# Nanobody design against a DUF2000 domain-containing protein

The target, a DUF2000 domain-containing protein from Hyphomicrobiales: MSEKAVILVDREIPLGFLANAVAVVSFSLGQAVDRICGGEVNDADGNLYRGVIHVPLPVLAATAPRMSQIREKIRSKGFLEVVAVDFTAQAQRPQTYEAYSEVMAGTLAGDIVHRTLALYGPRNLIDKLTGNLPLLR

The starting nanobody, numbered sequentially along its chain: DVQLVESGGGLVQPGGSLRLSCAASESIAGIKLLAWYRQGPGEQRELVAVIFSGGVTNYADSVKGRFTISRDNAKNMVYLLMSNLRPEDTAVYYCNRNRGAPWGQGTQVTVSS

Predicted starting complex, target first:
Amino acid sequence: MSEKAVILVDREIPLGFLANAVAVVSFSLGQAVDRICGGEVNDADGNLYRGVIHVPLPVLAATAPRMSQIREKIRSKGFLEVVAVDFTAQAQRPQTYEAYSEVMAGTLAGDIVHRTLALYGPRNLIDKLTGNLPLLR
Amino acid sequence: DVQLVESGGGLVQPGGSLRLSCAASESIAGIKLLAWYRQGPGEQRELVAVIFSGGVTNYADSVKGRFTISRDNAKNMVYLLMSNLRPEDTAVYYCNRNRGAPWGQGTQVTVSS
């Protein structure tokens, strides 16, 4: 199909937190786009395994400023066909979603620090936004 | 091949409201993205609102806060509720799944000053 998903991540954050931050945005992406997972599969013994995402989901390295630039480009260019899911440093400390919401409401866009950014949309737009970013190594 | 038929356009005064409908010939439940476009006189067709299969929506800045896109998978319908209409919203409105798919006839919305 002509759709693409990617996750951008700041490689400088600690490994355990990096894994969590990737998982968080993946969960929200799965809710935004129904049926992004495939069906159940069997092993050779007939055991069933739940479906996983059925499109490639590369994880790319990007600095926090670069993620912010991409996010601003999506807003300013009106790329409405792109789903963007942000996980920010501002989301890390609050104990409740309500507290997180208040922190975000008090933070200017220029002060947001991205940890991960998940994108889904038409391949040409996703490639335009992320095409020069390397895989996370 | 899903056929999409737009309806609900008409003549309305500035500040008025209209609800556009888009009827699909087949199930839309598997369609990941559905959208409303519009084309004003002498203009190129522009994307106005998008709804993803999970219910997430995006809007062009020119219509944010005034237009609401929705989908009803059970009825195979996509809607565009337009409120606080302005003369610049005058256009033929189209429903489609992407820019490469065949376009329907559209539905004319005219906002008279």

All structures and binding effects described here are predicted by computation, not measured in a laboratory.

## Round 1: G30L+G54I+R99S

Against the current lead, which is the starting nanobody, G30L+G54I+R99S is computed to be strongly negative for binding. In the lead, Gly30 in CDR1 grazes target Arg35, Gly54 in CDR2 makes a backbone-to-backbone hydrogen bond with target Ala32, and Arg99 in CDR3 forms a salt bridge with target Glu81. The variant cannot be placed reliably on the target, so its new contacts are unknown and no single substitution can be blamed. None is kept.

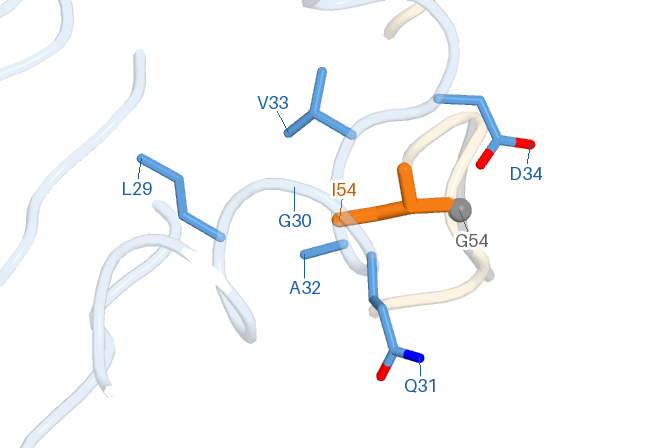
G54I near target Gln31 to Asp34, with the variant overlaid on the lead's pose, the old side chain in gray, the new one in orange and target residues in blue. The close-ups each come from a single predicted structure, whose polar contacts are dashed; the description keeps to bonds found in a majority of the models.

## Round 2: L33G+G54F+G55A

Next to the current lead, the L33G+G54F+G55A variant is predicted to bind much worse, and it is dropped. Binder Leu33 in CDR1 rests against target Glu81, and glycine removes that side chain entirely. Phenylalanine and alanine also add bulk to the CDR2 turn beside target Ala32, which Gly55 only brushes. Either change could matter, but there is no dependable pose to tell them apart.

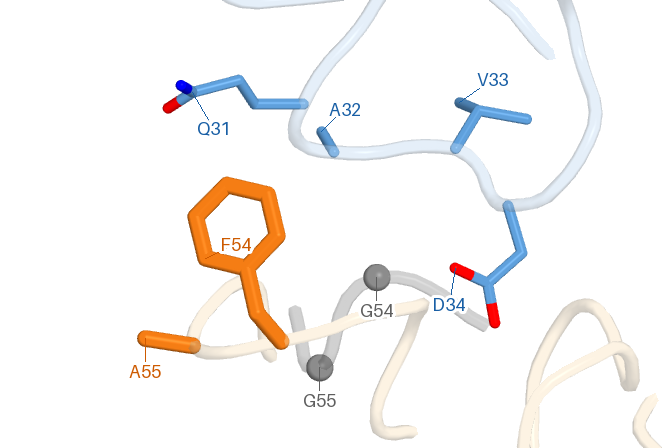
G54F and G55A beside target Gln31 to Asp34.

## Round 3: S53L+R99G

For this binder, S53L+R99G severely hinders modelled binding. Ser53 in CDR2 lies against target Asp34 and hydrogen-bonds to its backbone, which a leucine side chain cannot do. Glycine at 99 gives up the charge that pairs with target Glu81. Two polar groups thus disappear together, the binding mode becomes uncertain, and the lead stands.

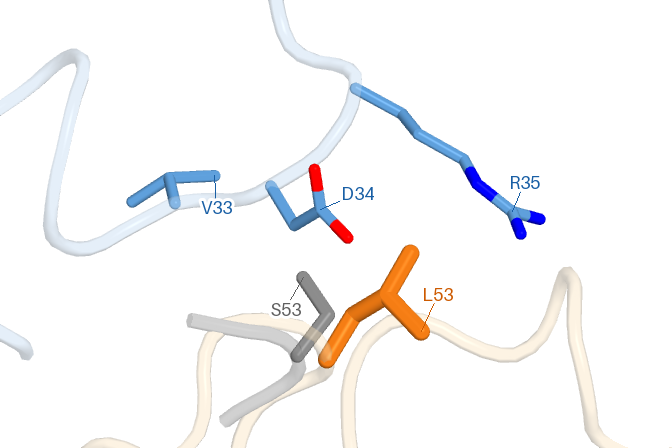
S53L beside target Val33, Asp34 and Arg35.

## Round 4: G30L+V56P+R99N

With G30L+V56P+R99N, predicted binding goes down sharply. Val56 in CDR2 sits against target Ala32, and proline there removes a backbone NH and may distort the strand. Leucine adds a greasy side chain near target Arg35, while asparagine cannot form a salt bridge with target Glu81. No clear pose emerges, and all three are discarded.

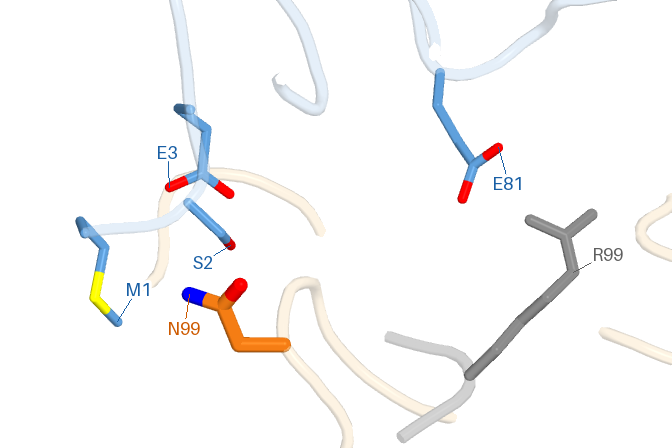
R99N near target Met1, Ser2, Glu3 and Glu81, overlaid on the lead's pose.

## Round 5: G30E+S53D+G54H

In the prediction, G30E+S53D+G54H pushes binding far downward. Aspartate replaces the binder serine that bonds to target Asp34, so like charges may repel. Histidine enlarges position 54 beside target Ala32. Glutamate at 30 could in principle pair with target Arg35, but the complex is too uncertain to show it. The lead is unchanged.

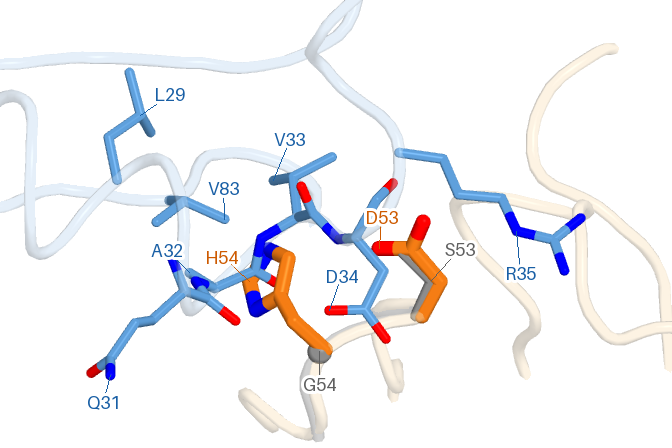
G54H and S53D near target Gln31 to Arg35, overlaid on the lead's pose.

## Round 6: K32F+N58D

With K32F+N58D, the binder is expected to bind far less tightly. Lys32 in CDR1 touches target Val33, and Asn58 in CDR2 lies against target Leu80 while hydrogen-bonding to the backbone of Leu80 and Val82. Aspartate keeps the shape of asparagine but loses its hydrogen-bond donor, and phenylalanine trades a flexible cation for a rigid ring. Either could explain why the variant finds no convincing position, and neither is retained.

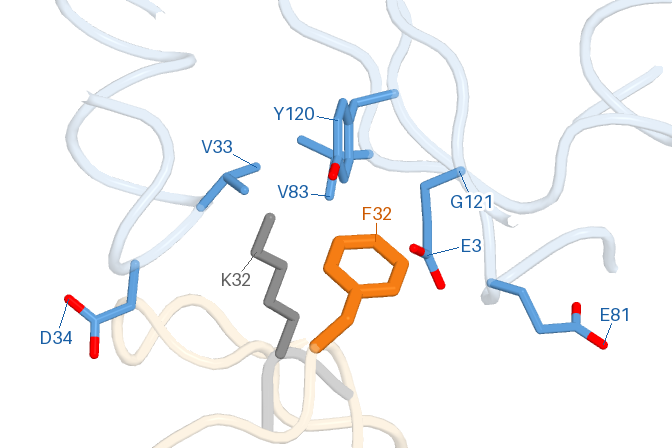
K32F among target Glu3, Val33, Glu81, Val83 and Tyr120.

## Round 7: S53N+G54A+N58S

Compared with the current lead, S53N+G54A+N58S is computed to be heavily negative for binding and is set aside. These mild substitutions fall on the binder residues that bond to the target backbone at Asp34, Ala32, and Leu80 and Val82, respectively. Asparagine is longer than serine, so the exchanges at 53 and 58 may misplace their polar groups. With the pose unresolved, this remains an inference.

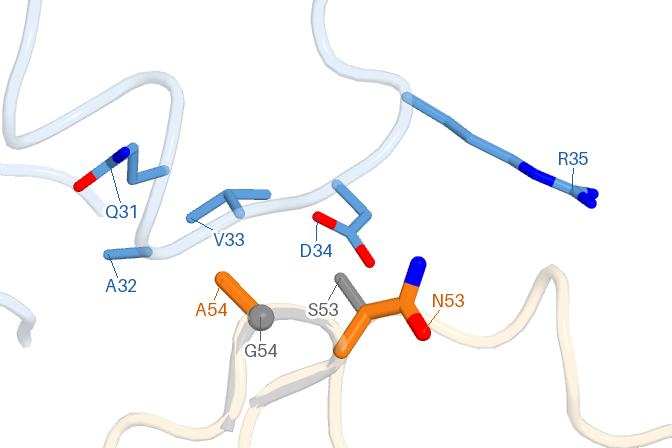
G54A and S53N near target Gln31 to Arg35, overlaid on the lead's pose.

## Round 8: F52L+G54S

The F52L+G54S variant is predicted to bind the target much worse than the current lead, which stays. Phe52 in CDR2 lays its ring against target Glu81 and Val83, and leucine may cover that surface less well despite being hydrophobic. Serine also alters the turn at target Ala32. No trustworthy complex is available to separate these effects.

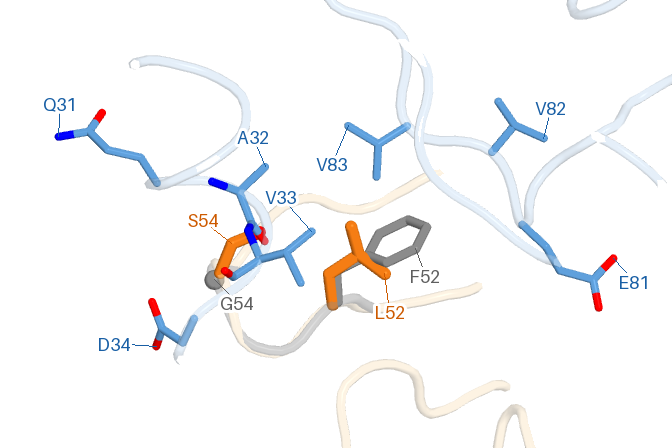
F52L and G54S near target Ala32, Glu81 and Val83, overlaid on the lead's pose.

## Round 9: S53T+Y59E

S53T+Y59E greatly hinders predicted binding. Threonine keeps the hydroxyl that binder Ser53 offers target Asp34, but its extra methyl group may crowd the site. Tyr59 in CDR2 only skims target Leu80, though glutamate there brings a charge near a hydrophobic side chain. The placement is again unreliable, and the pair is dropped.

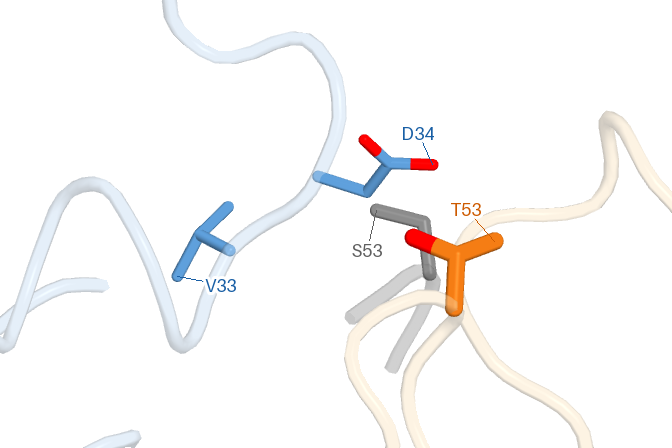
S53T beside target Val33 and Asp34.

## Round 10: L33I+F52L+Y59W

Modelled binding falls steeply with L33I+F52L+Y59W. Binder Leu33 and Phe52 both touch target Glu81, so one substitution reshapes that shared contact and the other shrinks it. Tryptophan adds bulk near target Leu80. The variant has no well-defined pose, which suggests that staying hydrophobic is not enough. The lead carries on.

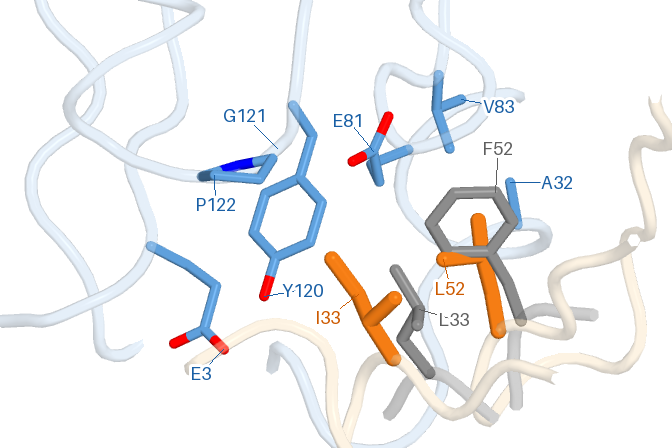
F52L and L33I near target Glu81, Val83, Tyr120 and Pro122.

## Round 11: V56Y+N98W

V56Y+N98W pushes predicted binding upward, and the variant becomes the current lead. Tyr56 keeps the valine's contact with target Ala32, extends to Val83 and hydrogen-bonds to the backbone of Ala84. In CDR3, Asn98 has no lasting contact, whereas Trp98 lies against target Tyr120, Gly121 and Pro122. Both rings reach new surface, and they probably share the credit.

Binder Lys32 also gains a salt bridge with target Glu3. The bridge from binder Arg99 to target Glu81 disappears, so this design evidently does not depend on it.

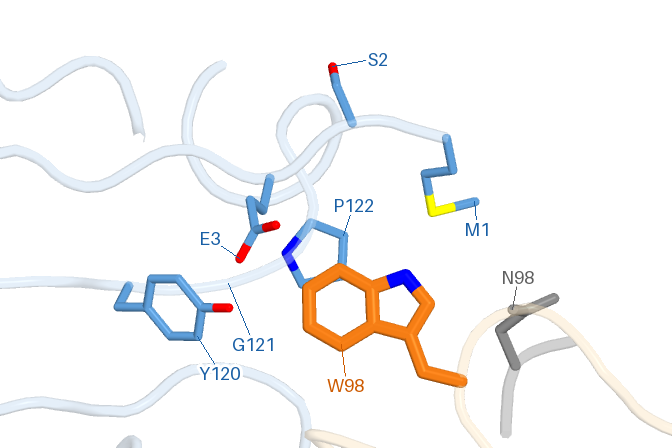
N98W near target Met1 to Glu3 and Tyr120 to Pro122.

## Round 12: G30R+I31S+R99P

With G30R+I31S+R99P, the binder is expected to bind more tightly, and all three are carried forward. Arg30 grazes target Arg35 just as glycine does, and neither isoleucine nor serine at 31 in CDR1 holds a steady contact. Pro99 gives up the arginine's faint touch on target Met1. Binder Trp98 gains target Ser2 and loses Gly121. These contacts do not explain the gain, although proline may help by stiffening CDR3 next to the tryptophan.

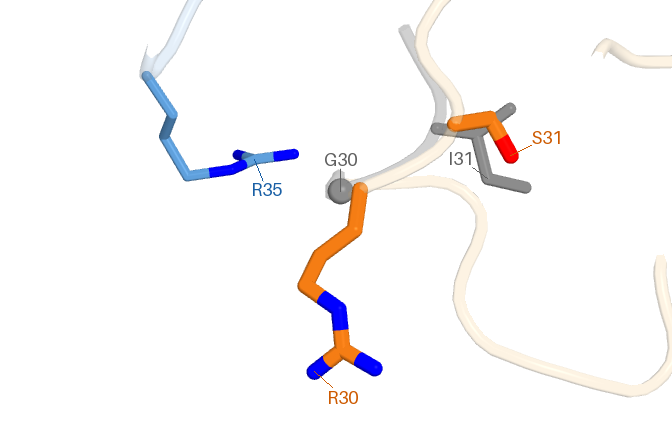
G30R and I31S near target Arg35.

## Round 13: S31I+F52I+G55A

Relative to the current lead, S31I+F52I+G55A is computed to be strongly negative for binding and is not kept. Binder Phe52 now spans target Glu81, Val82 and Val83, a stretch that the shorter, branched isoleucine may fail to cover. Position 31 has no steady contact to lose, and Gly55 only brushes target Ala32. The lost ring is a plausible cause, but alanine could also strain the turn, and the pose is too uncertain to decide.

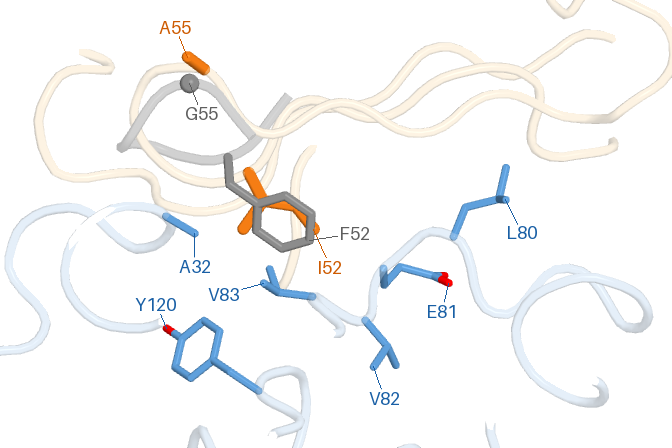
F52I and G55A near target Ala32, Leu80 to Val83 and Tyr120.

## Round 14: R30G+Y56V+W98N

Next to the current lead, the R30G+Y56V+W98N variant is predicted to bind far worse. These reversions leave binder Val56 touching only target Ala32, without the Val83 contact or the Ala84 hydrogen bond. Asn98 loses the tryptophan's hold on target Met1, Ser2, Glu3 and Pro122. Binder Phe52 also loses target Val82, and position 30 its marginal contact with target Arg35. The losses support the value of the two rings as a pair, and the lead retains both.

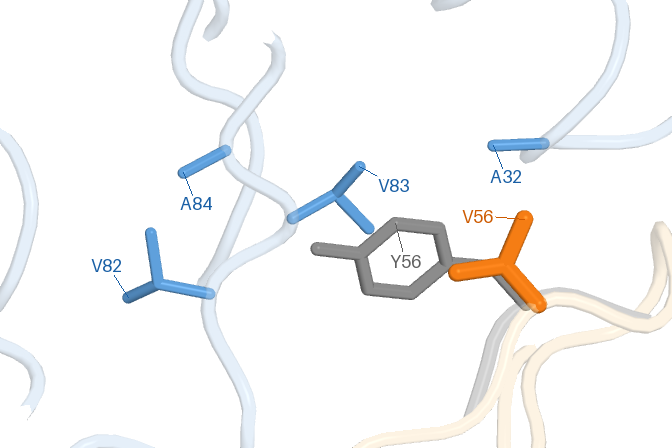
Y56V beside target Ala32 and Val82 to Ala84.

## Round 15: F52Y+Y56A

For this binder, F52Y+Y56A badly hinders modelled binding. Alanine at 56 is too short to reach target Val83 or bond to Ala84 as tyrosine does. Tyrosine at 52 keeps the ring over target Glu81 to Val83 but adds a hydroxyl. The variant cannot be positioned with confidence, and the loss at 56 might account for that by itself. The lead is unchanged.

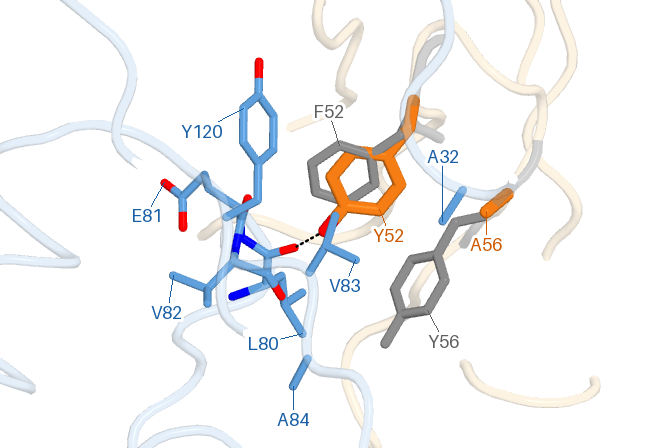
F52Y and Y56A near target Ala32, Leu80 to Ala84 and Tyr120.

## Round 16: A29S+L33F+G54P

With A29S+L33F+G54P, predicted binding goes up greatly, and the variant becomes the lead. Binder Phe33 keeps the leucine's contact with target Glu81 and also reaches Pro122. Ser29 in CDR1 grazes target Arg35, where alanine has no steady contact.

Pro54 lacks a backbone NH, gives up the glycine's hydrogen bond to target Ala32 and only skims Asp34. Around it, binder Ser53 leaves target Asp34 and bonds to the Ala32 backbone, while framework Arg71 gains a salt bridge with Asp34. Proline may set the turn in a new shape that allows this exchange, though its effect cannot be separated from that of Phe33 or Ser29.

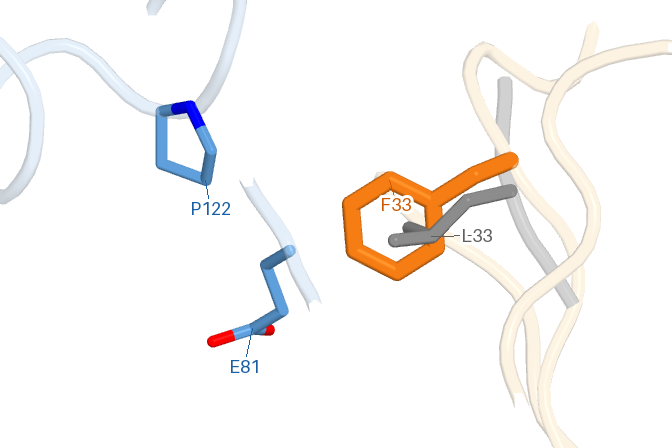
L33F beside target Glu81 and Pro122.

## The final design

The best design overall comes from round 16 and carries A29S+G30R+I31S+L33F+G54P+V56Y+N98W+R99P. It is predicted to bind far better than the starting nanobody, with a confidently modelled interface.

Its sequence: DVQLVESGGGLVQPGGSLRLSCAASESISRSKFLAWYRQGPGEQRELVAVIFSPGYTNYADSVKGRFTISRDNAKNMVYLLMSNLRPEDTAVYYCNRWPGAPWGQGTQVTVSS

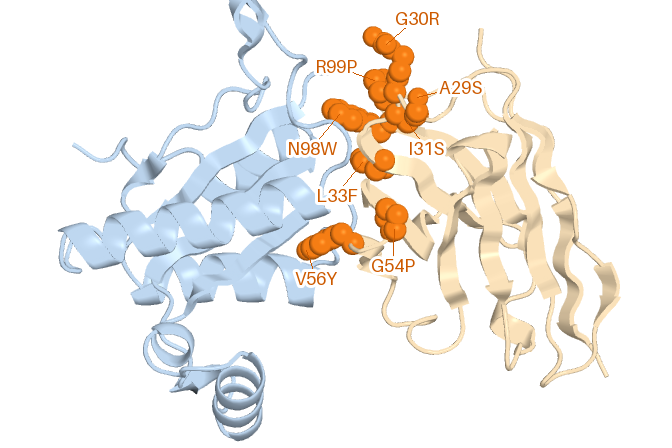
The whole final complex, with the target in pale blue, the binder in pale orange and the side chains that differ from the start as orange spheres.

## What this target wants from a binder

The predictions favor aromatic side chains across the target's Leu80 to Ala84 segment and its neighbours. Binder Phe52 covers target Glu81 to Val83 and Tyr120, Phe33 spans Glu81 and Pro122, Tyr56 joins Ala32 to Val83 and Ala84, and Trp98 reaches Pro122 and the N-terminus. Binder Leu47 and Val50, never varied, add hydrophobic contact at target Leu80.

They also favor small polar side chains that bond to the target backbone: Ser53 to Gln31 and Ala32, and Asn58 to Leu80 and Val82. Positive charges at binder Lys32 and Arg71 suit target Glu3 and Asp34, while the bridge from position 99 to target Glu81 appears dispensable.

The models discourage replacing binder Phe52, Ser53 or Asn58, even conservatively, and shrinking positions 33, 56 or 98. At 54, only glycine and proline appear in favored designs. Every substitution is made alongside others, so these preferences are inferred from combinations.